# Designing a minibinder for a tick hexosyltransferase

The target is a hexosyltransferase from Amblyomma americanum, possibly a single domain of it.

Target: MVERSSEPRLTSRGGWAVIERCRHPLSVLLLVYTAPAGSSRRAVFRDTLMEEVAAQRFNWTAVFFTGRRPAESNVDVWLDQEVDTTGDLVLFPFEDTFAVMSIKFVAAMRWAAENCPVVQHVVKMDDDVLIQPFQVQFTLSRFCACPW

Starting binder: MEFDDDGAFIIIIPFPKFSSDEEILEFLFIILKHVKEQKKKGNYNSPIRVPFDDNRSIIIYFSKYKK

Predicted starting complex, target first:
């Protein structure tokens, strides 16, 4: 394995739009694991959970994290298009399999640490998990040792 | 140890200030250990606060299933 920092395997793609979502103070970053072919789940996530977050006026943002599926070239093409259009998807250069889950975790957490300097909490979740934003916000107020 | 995530839970992590990839991996190992313990206990009813170090805690919250 090559350890050079410029290796595409560890370099994320998502451009300035994704980084901009996280450059402001946030109470929560939703760190959402997704699969390359999971566009329908991502769309539902945006249209339901993030609409509720907006309606509650919570200071949260969501960023999706996925690797690639090069064996299915049409999926990769659609994935590249989504990265360019939605502004909420971070794409790693490695193939997205269960064998790389620890690599995916490190890459996503490093991305958040590097690009989201003023975020109070990270919520790691999968794109098909149902949460209630108010319950999460309430849990933070009860369990957090933060001054707020 | 394998990350066994079936998508039935979320993990709430205080602001991720890590100095190295090795620290992030150690953090992952701690998370997986606690998630595995809570799954064995069948504790899905309330959030659980797990101390990580002197200043940081992980909150494990199991969501209700819906597809």
């Amino acid at each position: 394995m090559v350890e050079r920092s410029s290796e595409p395997r560890l370099t994320s793609r998502g451009g300035w739009a994704v980084i901009e979502r996280c450059r402001h103070p946030l109470s929560v970053l939703l760190l959402v694991y997704t699969a390359p072919a999971g566009s329908s789940r991502r769309a539902v996530f945006r249209d339901t959970l993030m609409e509720e977050v907006a309606a509650q006026r919570f200071n949260w943002t969501a960023v999706f994290f996925t690797g690639r599926r090069p064996a299915e070239s049409n999926v990769d093409v659609w994935l590249d298009q989504e990265v360019d259009t939605t502004g909420d998807l971070v794409l790693f250069p490695f193939e997205d399999t269960f064998a790389v889950m620890s690599i995916k975790f490190v890459a996503a957490m490093r991305w958040a640490a590097e690009n989201c300097p003023v975020v109070q909490h990270v919520v790691k979740m999968d794109d098909d998990v149902l949460i209630q934003p108010f319950q999460v916000q309430f849990t933070l107020s009860r369990f957090c040792a933060c001054p707020w | 140890m394998e990350f066994d995530d079936d998508g039935a839970f979320i993990i709430i992590i205080p602001f991720p200030k890590f100095s190295s990839d090795e620290e992030i991996l150690e953090f992952l190992f701690i998370i997986l250990k606690h998630v595995k313990e809570q799954k064995k206990k069948g504790n899905y009813n309330s959030p659980i606060r797990v101390p990580f170090d002197d200043n940081r805690s992980i909150i494990i919250y199991f969501s209700k299933y819906k597809k």

All structures and binding effects here are computed, and only experiments could confirm them.

## Trial 1: F9Y/N55G

On the binder's first strand, F9 grazes target V129, while N55 on the third has no stable contact. What would you expect from F9Y/N55G?

Prediction: Stronger binding, probably, and both mutations are kept. Y9 rests against target M125, V129 and I131, and binder Y61 gains a hydrogen bond to target T139. G55 makes no lasting contact. Fuller packing may explain the gain, though neither mutation is tested alone.

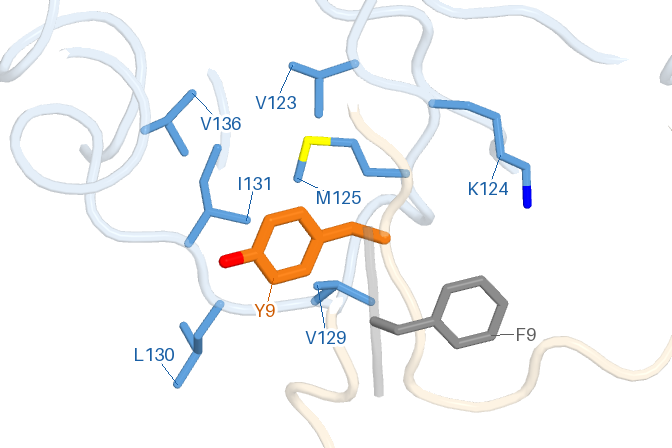
F9Y near target M125, V129 and I131, with the old side chain gray, the new one orange and target residues blue. Throughout, dashed lines are the polar contacts of just the one model drawn; the text follows the consensus of the predictions, so the two can differ.

## Trial 2: I10R/I11M/F18H/R49L

Binder I10 now pairs its backbone with target K124, while I11, F18 and R49 lie against target V123, M109 and F143, respectively. Is binding lost with I10R/I11M/F18H/R49L?

Prediction: Yes, it declines sharply, and no reliable complex emerges. Putting charged or polar groups in place of hydrophobic ones is a possible cause.

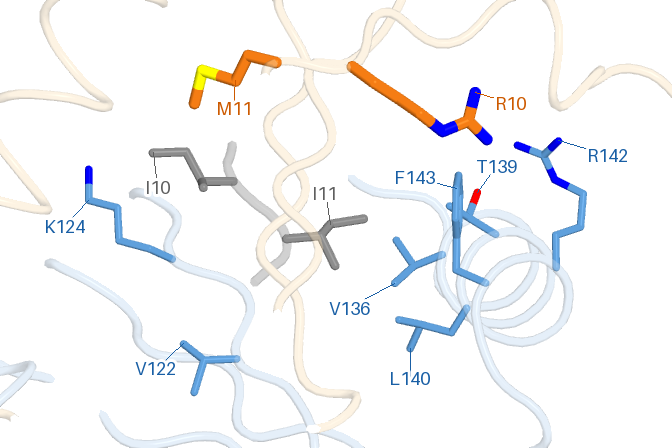
I10R/I11M overlaid on the earlier pose, near target V122, K124 and L140.

## Trial 3: F15L/Y65R

Binder loop residue F15 contacts target M109, A112, A113 and V122, while Y65 in the tail has no regular partner. Does F15L/Y65R weaken or strengthen the association?

Prediction: It strengthens it, and both mutations carry forward. L15 trades target M109 for V119 and keeps a backbone bond to Q120. R65 forms salt bridges with target D126 and D128, a charge match that plausibly helps. The binder also shifts, with its I10 replacing Y9 against target M125 and I131.

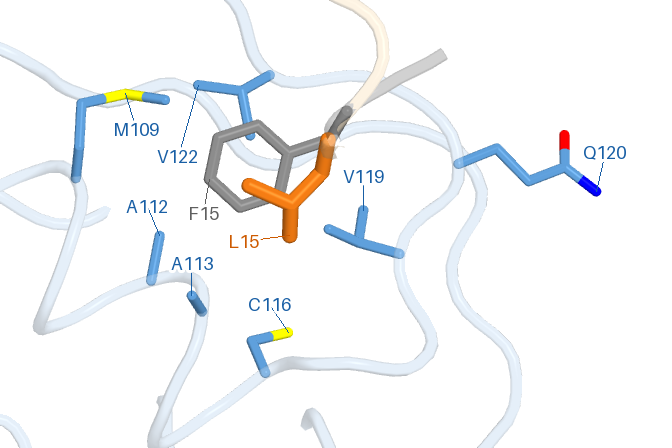
F15L beside target M109, A112, A113, V119 and V122.

## Trial 4: S57Y/R65Q

Binder S57, on the third strand, brushes target C146 and W148, and R65 holds the target's aspartates. Does S57Y/R65Q bind less well than the best design so far?

Prediction: Yes, less well. Y57 hydrogen-bonds to target H121, but neutral Q65 loses the salt bridges, and binder K64 and K66 lose their backbone bonds to the target. Positive charge probably helps hold the tail down.

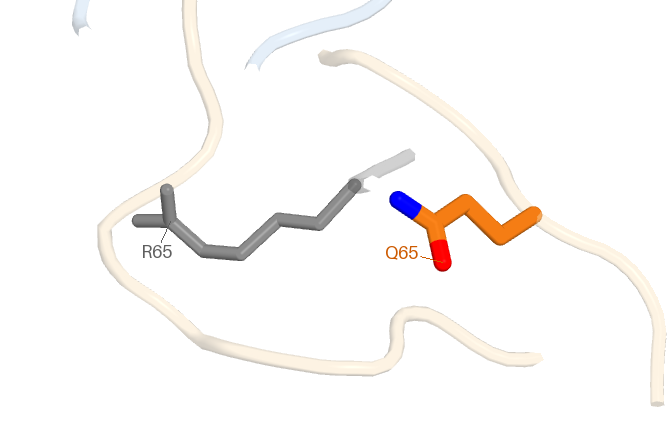
R65Q with the old binder overlaid on the new pose and no target residue close enough to draw.

## Trial 5: I11R/I24L/Y61Q/R65Q

Binder I11 now pairs with the backbone of target K124, and helix residue I24 sits against target F105, V106, M109 and R110. Binder Y61 touches target T139, and R65 bridges the aspartates. What would you expect from I11R/I24L/Y61Q/R65Q?

Prediction: Much weaker binding, with no dependable pose. R65Q removes a useful charge, and R11 might repel target K124, but the effects cannot be separated.

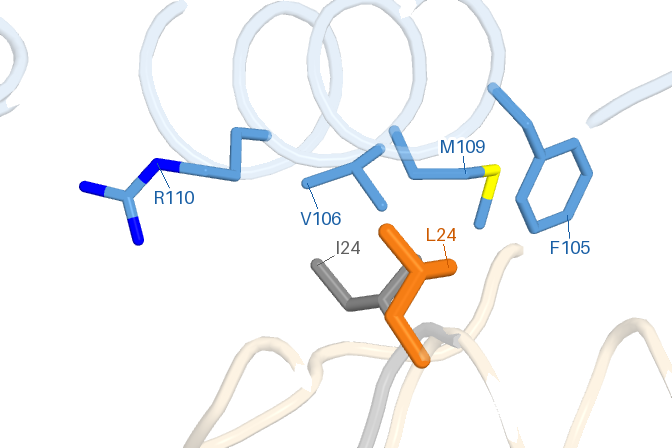
I24L overlaid on the earlier pose, beside target F105, V106, M109 and R110.

## Trial 6: D5E/I11L/I31R/Y61L

Binder loop residue D5 has no stable contact, I11 pairs with target K124, helix residue I31 skims target F105, and Y61 meets target T139. Is binding lost with D5E/I11L/I31R/Y61L?

Prediction: Yes, it falls steeply. L11 retains the backbone bond, but L61 only grazes the target, and E5 and R31 find no partner. Binder I12, L15 and L28 each lose some packing, suggesting a looser fit overall.

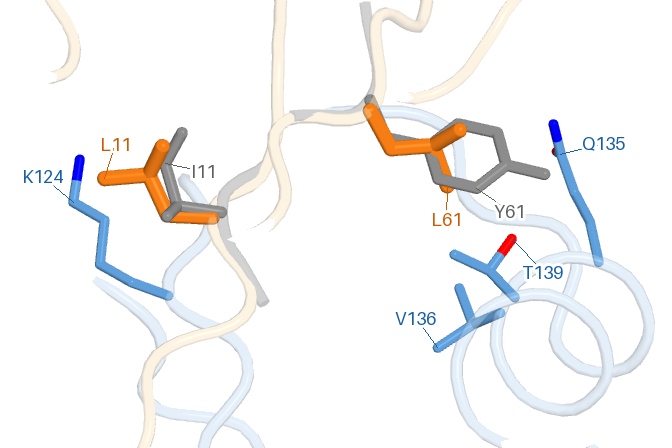
Y61L/I11L near target K124, Q135, V136 and T139.

## Trial 7: I24M/R65A

Binder I24 covers the target helix from F105 to R110, and R65 engages target D126 and D128. Does I24M/R65A weaken or strengthen the association?

Prediction: It weakens it greatly. M24 retains only target V106, and A65 just reaches target L130. Losing helix packing and salt bridges together likely explains the drop.

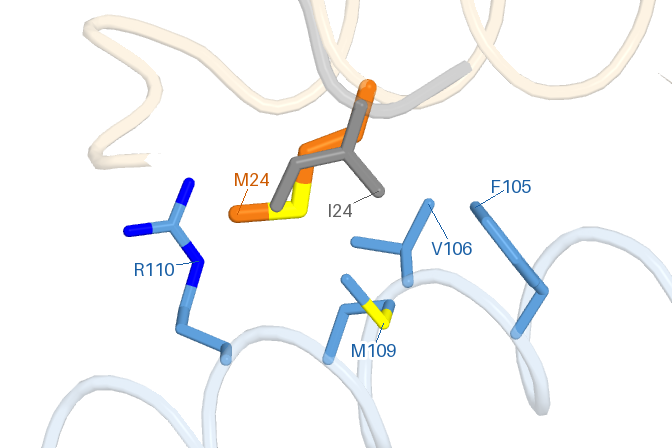
I24M beside target F105, V106, M109 and R110.

## Trial 8: I24M/P47A

Binder I24 lies on that same helix, and P47, on the second strand, rests on target T139 and F143. Does I24M/P47A bind less well than the best design so far?

Prediction: Yes, far less well. The binder shifts, M24 misses target F105 and M109, and A47 keeps only F143. Both methionine variants cover less of the helix, so this flexible side chain may fit poorly here.

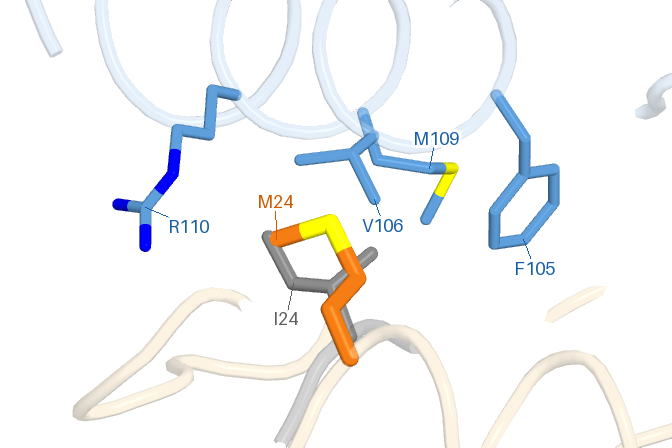
I24M with target F105, V106, M109 and R110.

## Trial 9: D5E/I24F/F27Y/S57I

Binder I24 and F27 both touch target F105, S57 lightly meets target C146 and W148, and D5 has no fixed partner. What would you expect from D5E/I24F/F27Y/S57I?

Prediction: Much stronger binding, probably, and all the mutations are kept. The binder settles differently, with F24 against target M109, R110 and A113. E5, Y27 and I57 make no lasting contact. A broad, rigid ring may suit this helix surface better than leucine or methionine, though no variant isolates it.

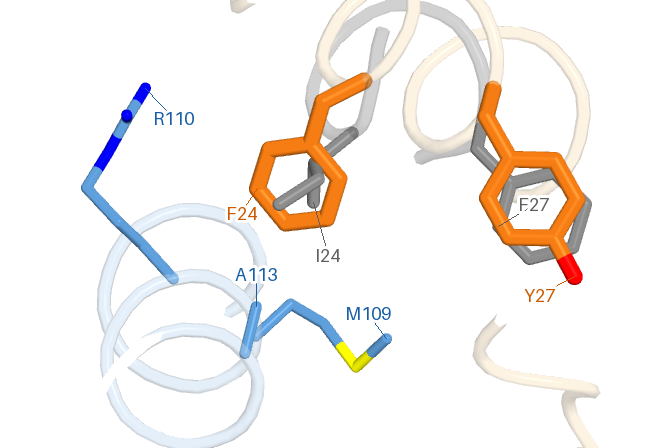
I24F/F27Y near target M109, R110 and A113, with the old binder overlaid on the new pose.

## Trial 10: I11V/I12V

On the binder's first strand, I11 both pairs with and leans on target K124, and I12 contacts target V123. Is binding lost with I11V/I12V?

Prediction: Yes, it declines markedly. V11 keeps only the backbone bond, V12 touches target H121 instead of V123, and binder I13 loses its packing on target V122. Valine is a carbon shorter and may leave gaps between the strands.

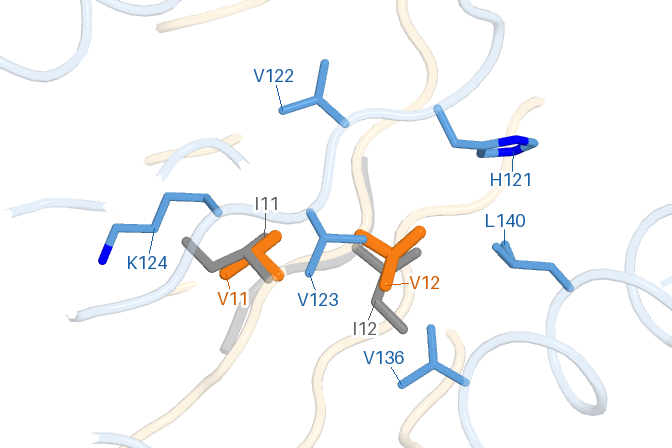
I11V/I12V alongside target H121, V122, V123 and K124.

## Trial 11: I10H/I11V/I13V/K66N

Binder I10 contacts target V129 and I131, I11 contacts K124, and I13 contacts F105, M109 and V122. Binder K66 lies along target D128 and L130. Does I10H/I11V/I13V/K66N weaken or strengthen the association?

Prediction: It weakens it substantially. H10 meets target M125 and I131, the valines keep only backbone bonds, and N66 loses the backbone bond to target D128. Thinner packing and a looser tail probably both contribute.

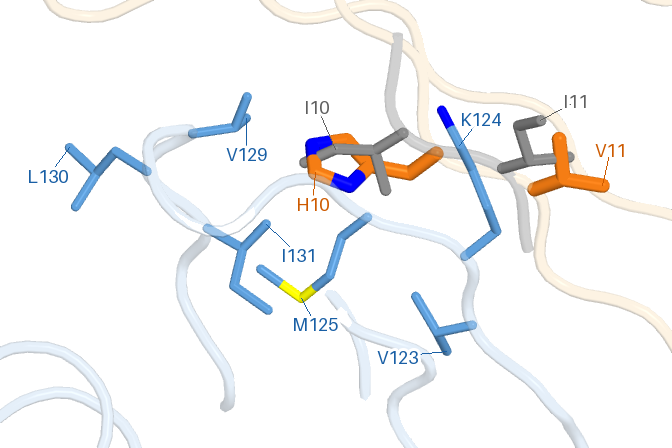
I10H/I11V near target K124, M125, V129 and I131.

## Trial 12: I10R/P14A/K17N/G55D

Binder I10 sits on target V129 and I131, P14 touches target H121, K17 skims target P117, and G55 has no stable contact. Does I10R/P14A/K17N/G55D bind less well than the best design so far?

Prediction: Yes, far less well, with no convincing pose. Arginine at position 10 again accompanies this result, suggesting that charge fits badly among these hydrophobic neighbors.

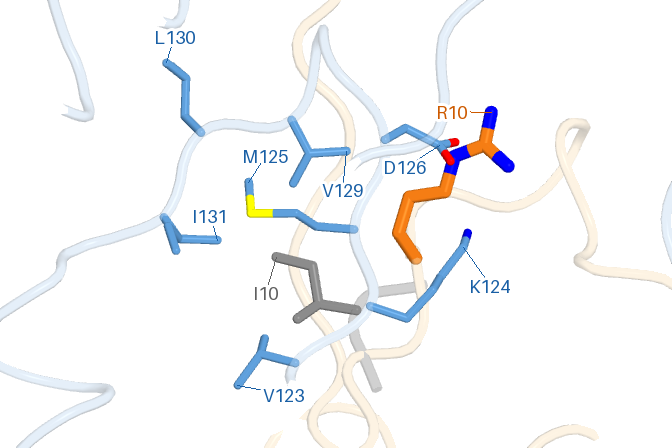
I10R near target M125, V129 and I131.

## Trial 13: P47L/P51K

On the binder's second strand, P47 now rests on target W148, and P51 has no regular partner. What would you expect from P47L/P51K?

Prediction: Much weaker binding, likely. L47 only brushes target T139, K51 finds no partner, and binder L15 and F24 lose some packing. The prolines may help shape the binder, something contacts alone cannot establish.

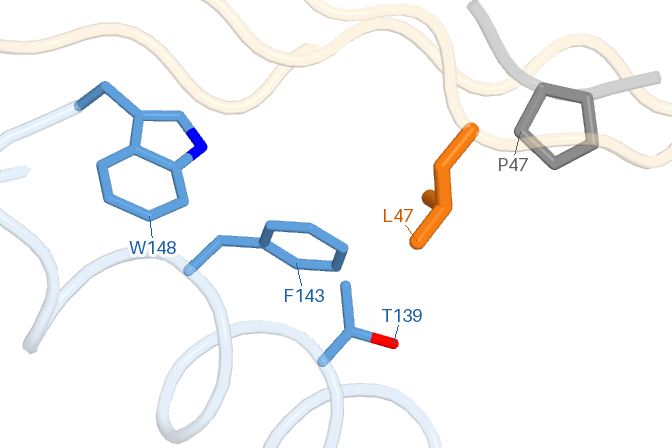
P47L near target T139, F143 and W148.

## Trial 14: I13A/L28V

Binder I13 contacts target F105, M109 and V122, and helix residue L28 contacts target F105, V106 and M109. Is binding lost with I13A/L28V?

Prediction: No, it is roughly preserved, though the mutations are not adopted. V28 keeps the same partners, while A13 retains only its backbone bond to target V122. New packing of binder I11 on target F105 and binder I12 on target L140 may compensate.

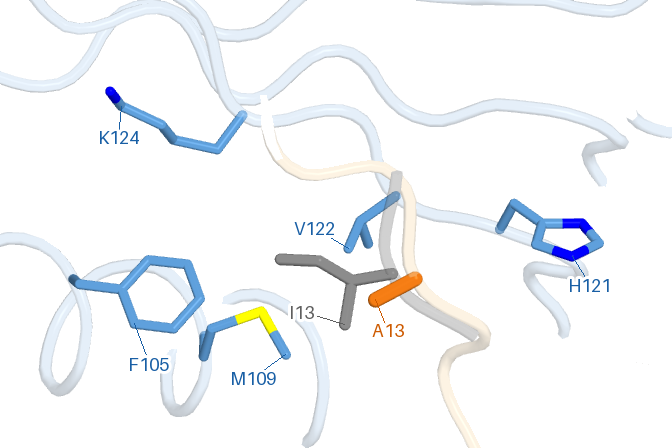
I13A beside target F105, M109 and V122.

## Trial 15: A8S/L28V

Binder A8, on the first strand, rests against target D126, and L28 lies on the target helix. Does A8S/L28V weaken or strengthen the association?

Prediction: It weakens it greatly. V28 again keeps its partners, but S8 hardly reaches target D126, and binder S63 and K64 lose their hydrogen bonds to target L130. Since L28V was tolerated alongside I13A, A8S is the likelier cause, although the background differs.

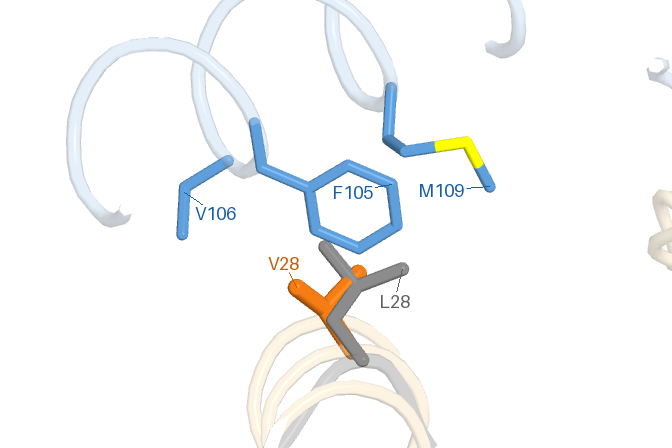
L28V beside target F105, V106 and M109.

## Trial 16: Y9N/P14A/L15V/I59F

Binder Y9 grazes target K124, P14 meets H121, L15 nestles against A112, A113 and V122, and I59 touches W148. Does Y9N/P14A/L15V/I59F bind less well than the best design so far?

Prediction: Yes, far less well, and no trustworthy pose remains. Smaller side chains along the first strand and its loop may undermine the fit, but no single cause can be identified.

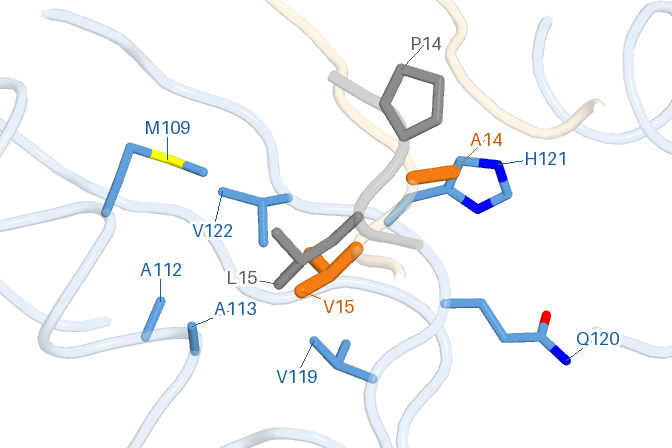
P14A/L15V near target A112, A113, H121 and V122.

## What the predictions favor

The best design comes from trial 9 and carries D5E/F9Y/F15L/I24F/F27Y/N55G/S57I/Y65R. It is predicted to bind far more strongly than the starting binder.

Final binder: MEFDEDGAYIIIIPLPKFSSDEEFLEYLFIILKHVKEQKKKGNYNSPIRVPFDDGRIIIIYFSKRKK

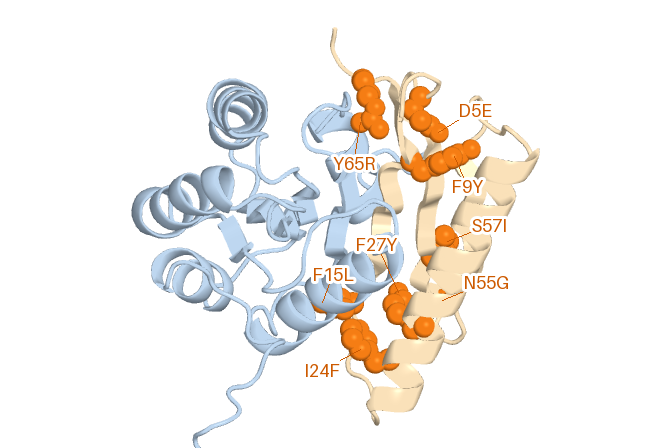
The final complex, with the target pale blue, the binder pale orange and mutated side chains as orange spheres.

The predictions favor a hydrophobic binder strand whose backbone pairs with target V122 and K124. Isoleucine suits binder positions 10 to 12, and leucine suits position 15 beside target A112 and A113. Position 13 tolerates alanine in the one combination tried.

Against the target helix, they favor phenylalanine at binder position 24, hydrophobic residues at 28, 31 and 32 around target F105, and D21 opposite target R110. In the binder's tail, R65 matches target D126 and D128, with neighboring backbone bonds securing it. Binder P47 and I59 cover target W148.

The modelled results argue against charged or polar residues at binder position 10, shortening 11 and 12 together, methionine at 24, a neutral residue at 65, and replacing P14 or P47. Each was tested alongside other mutations, so these cautions remain inferences.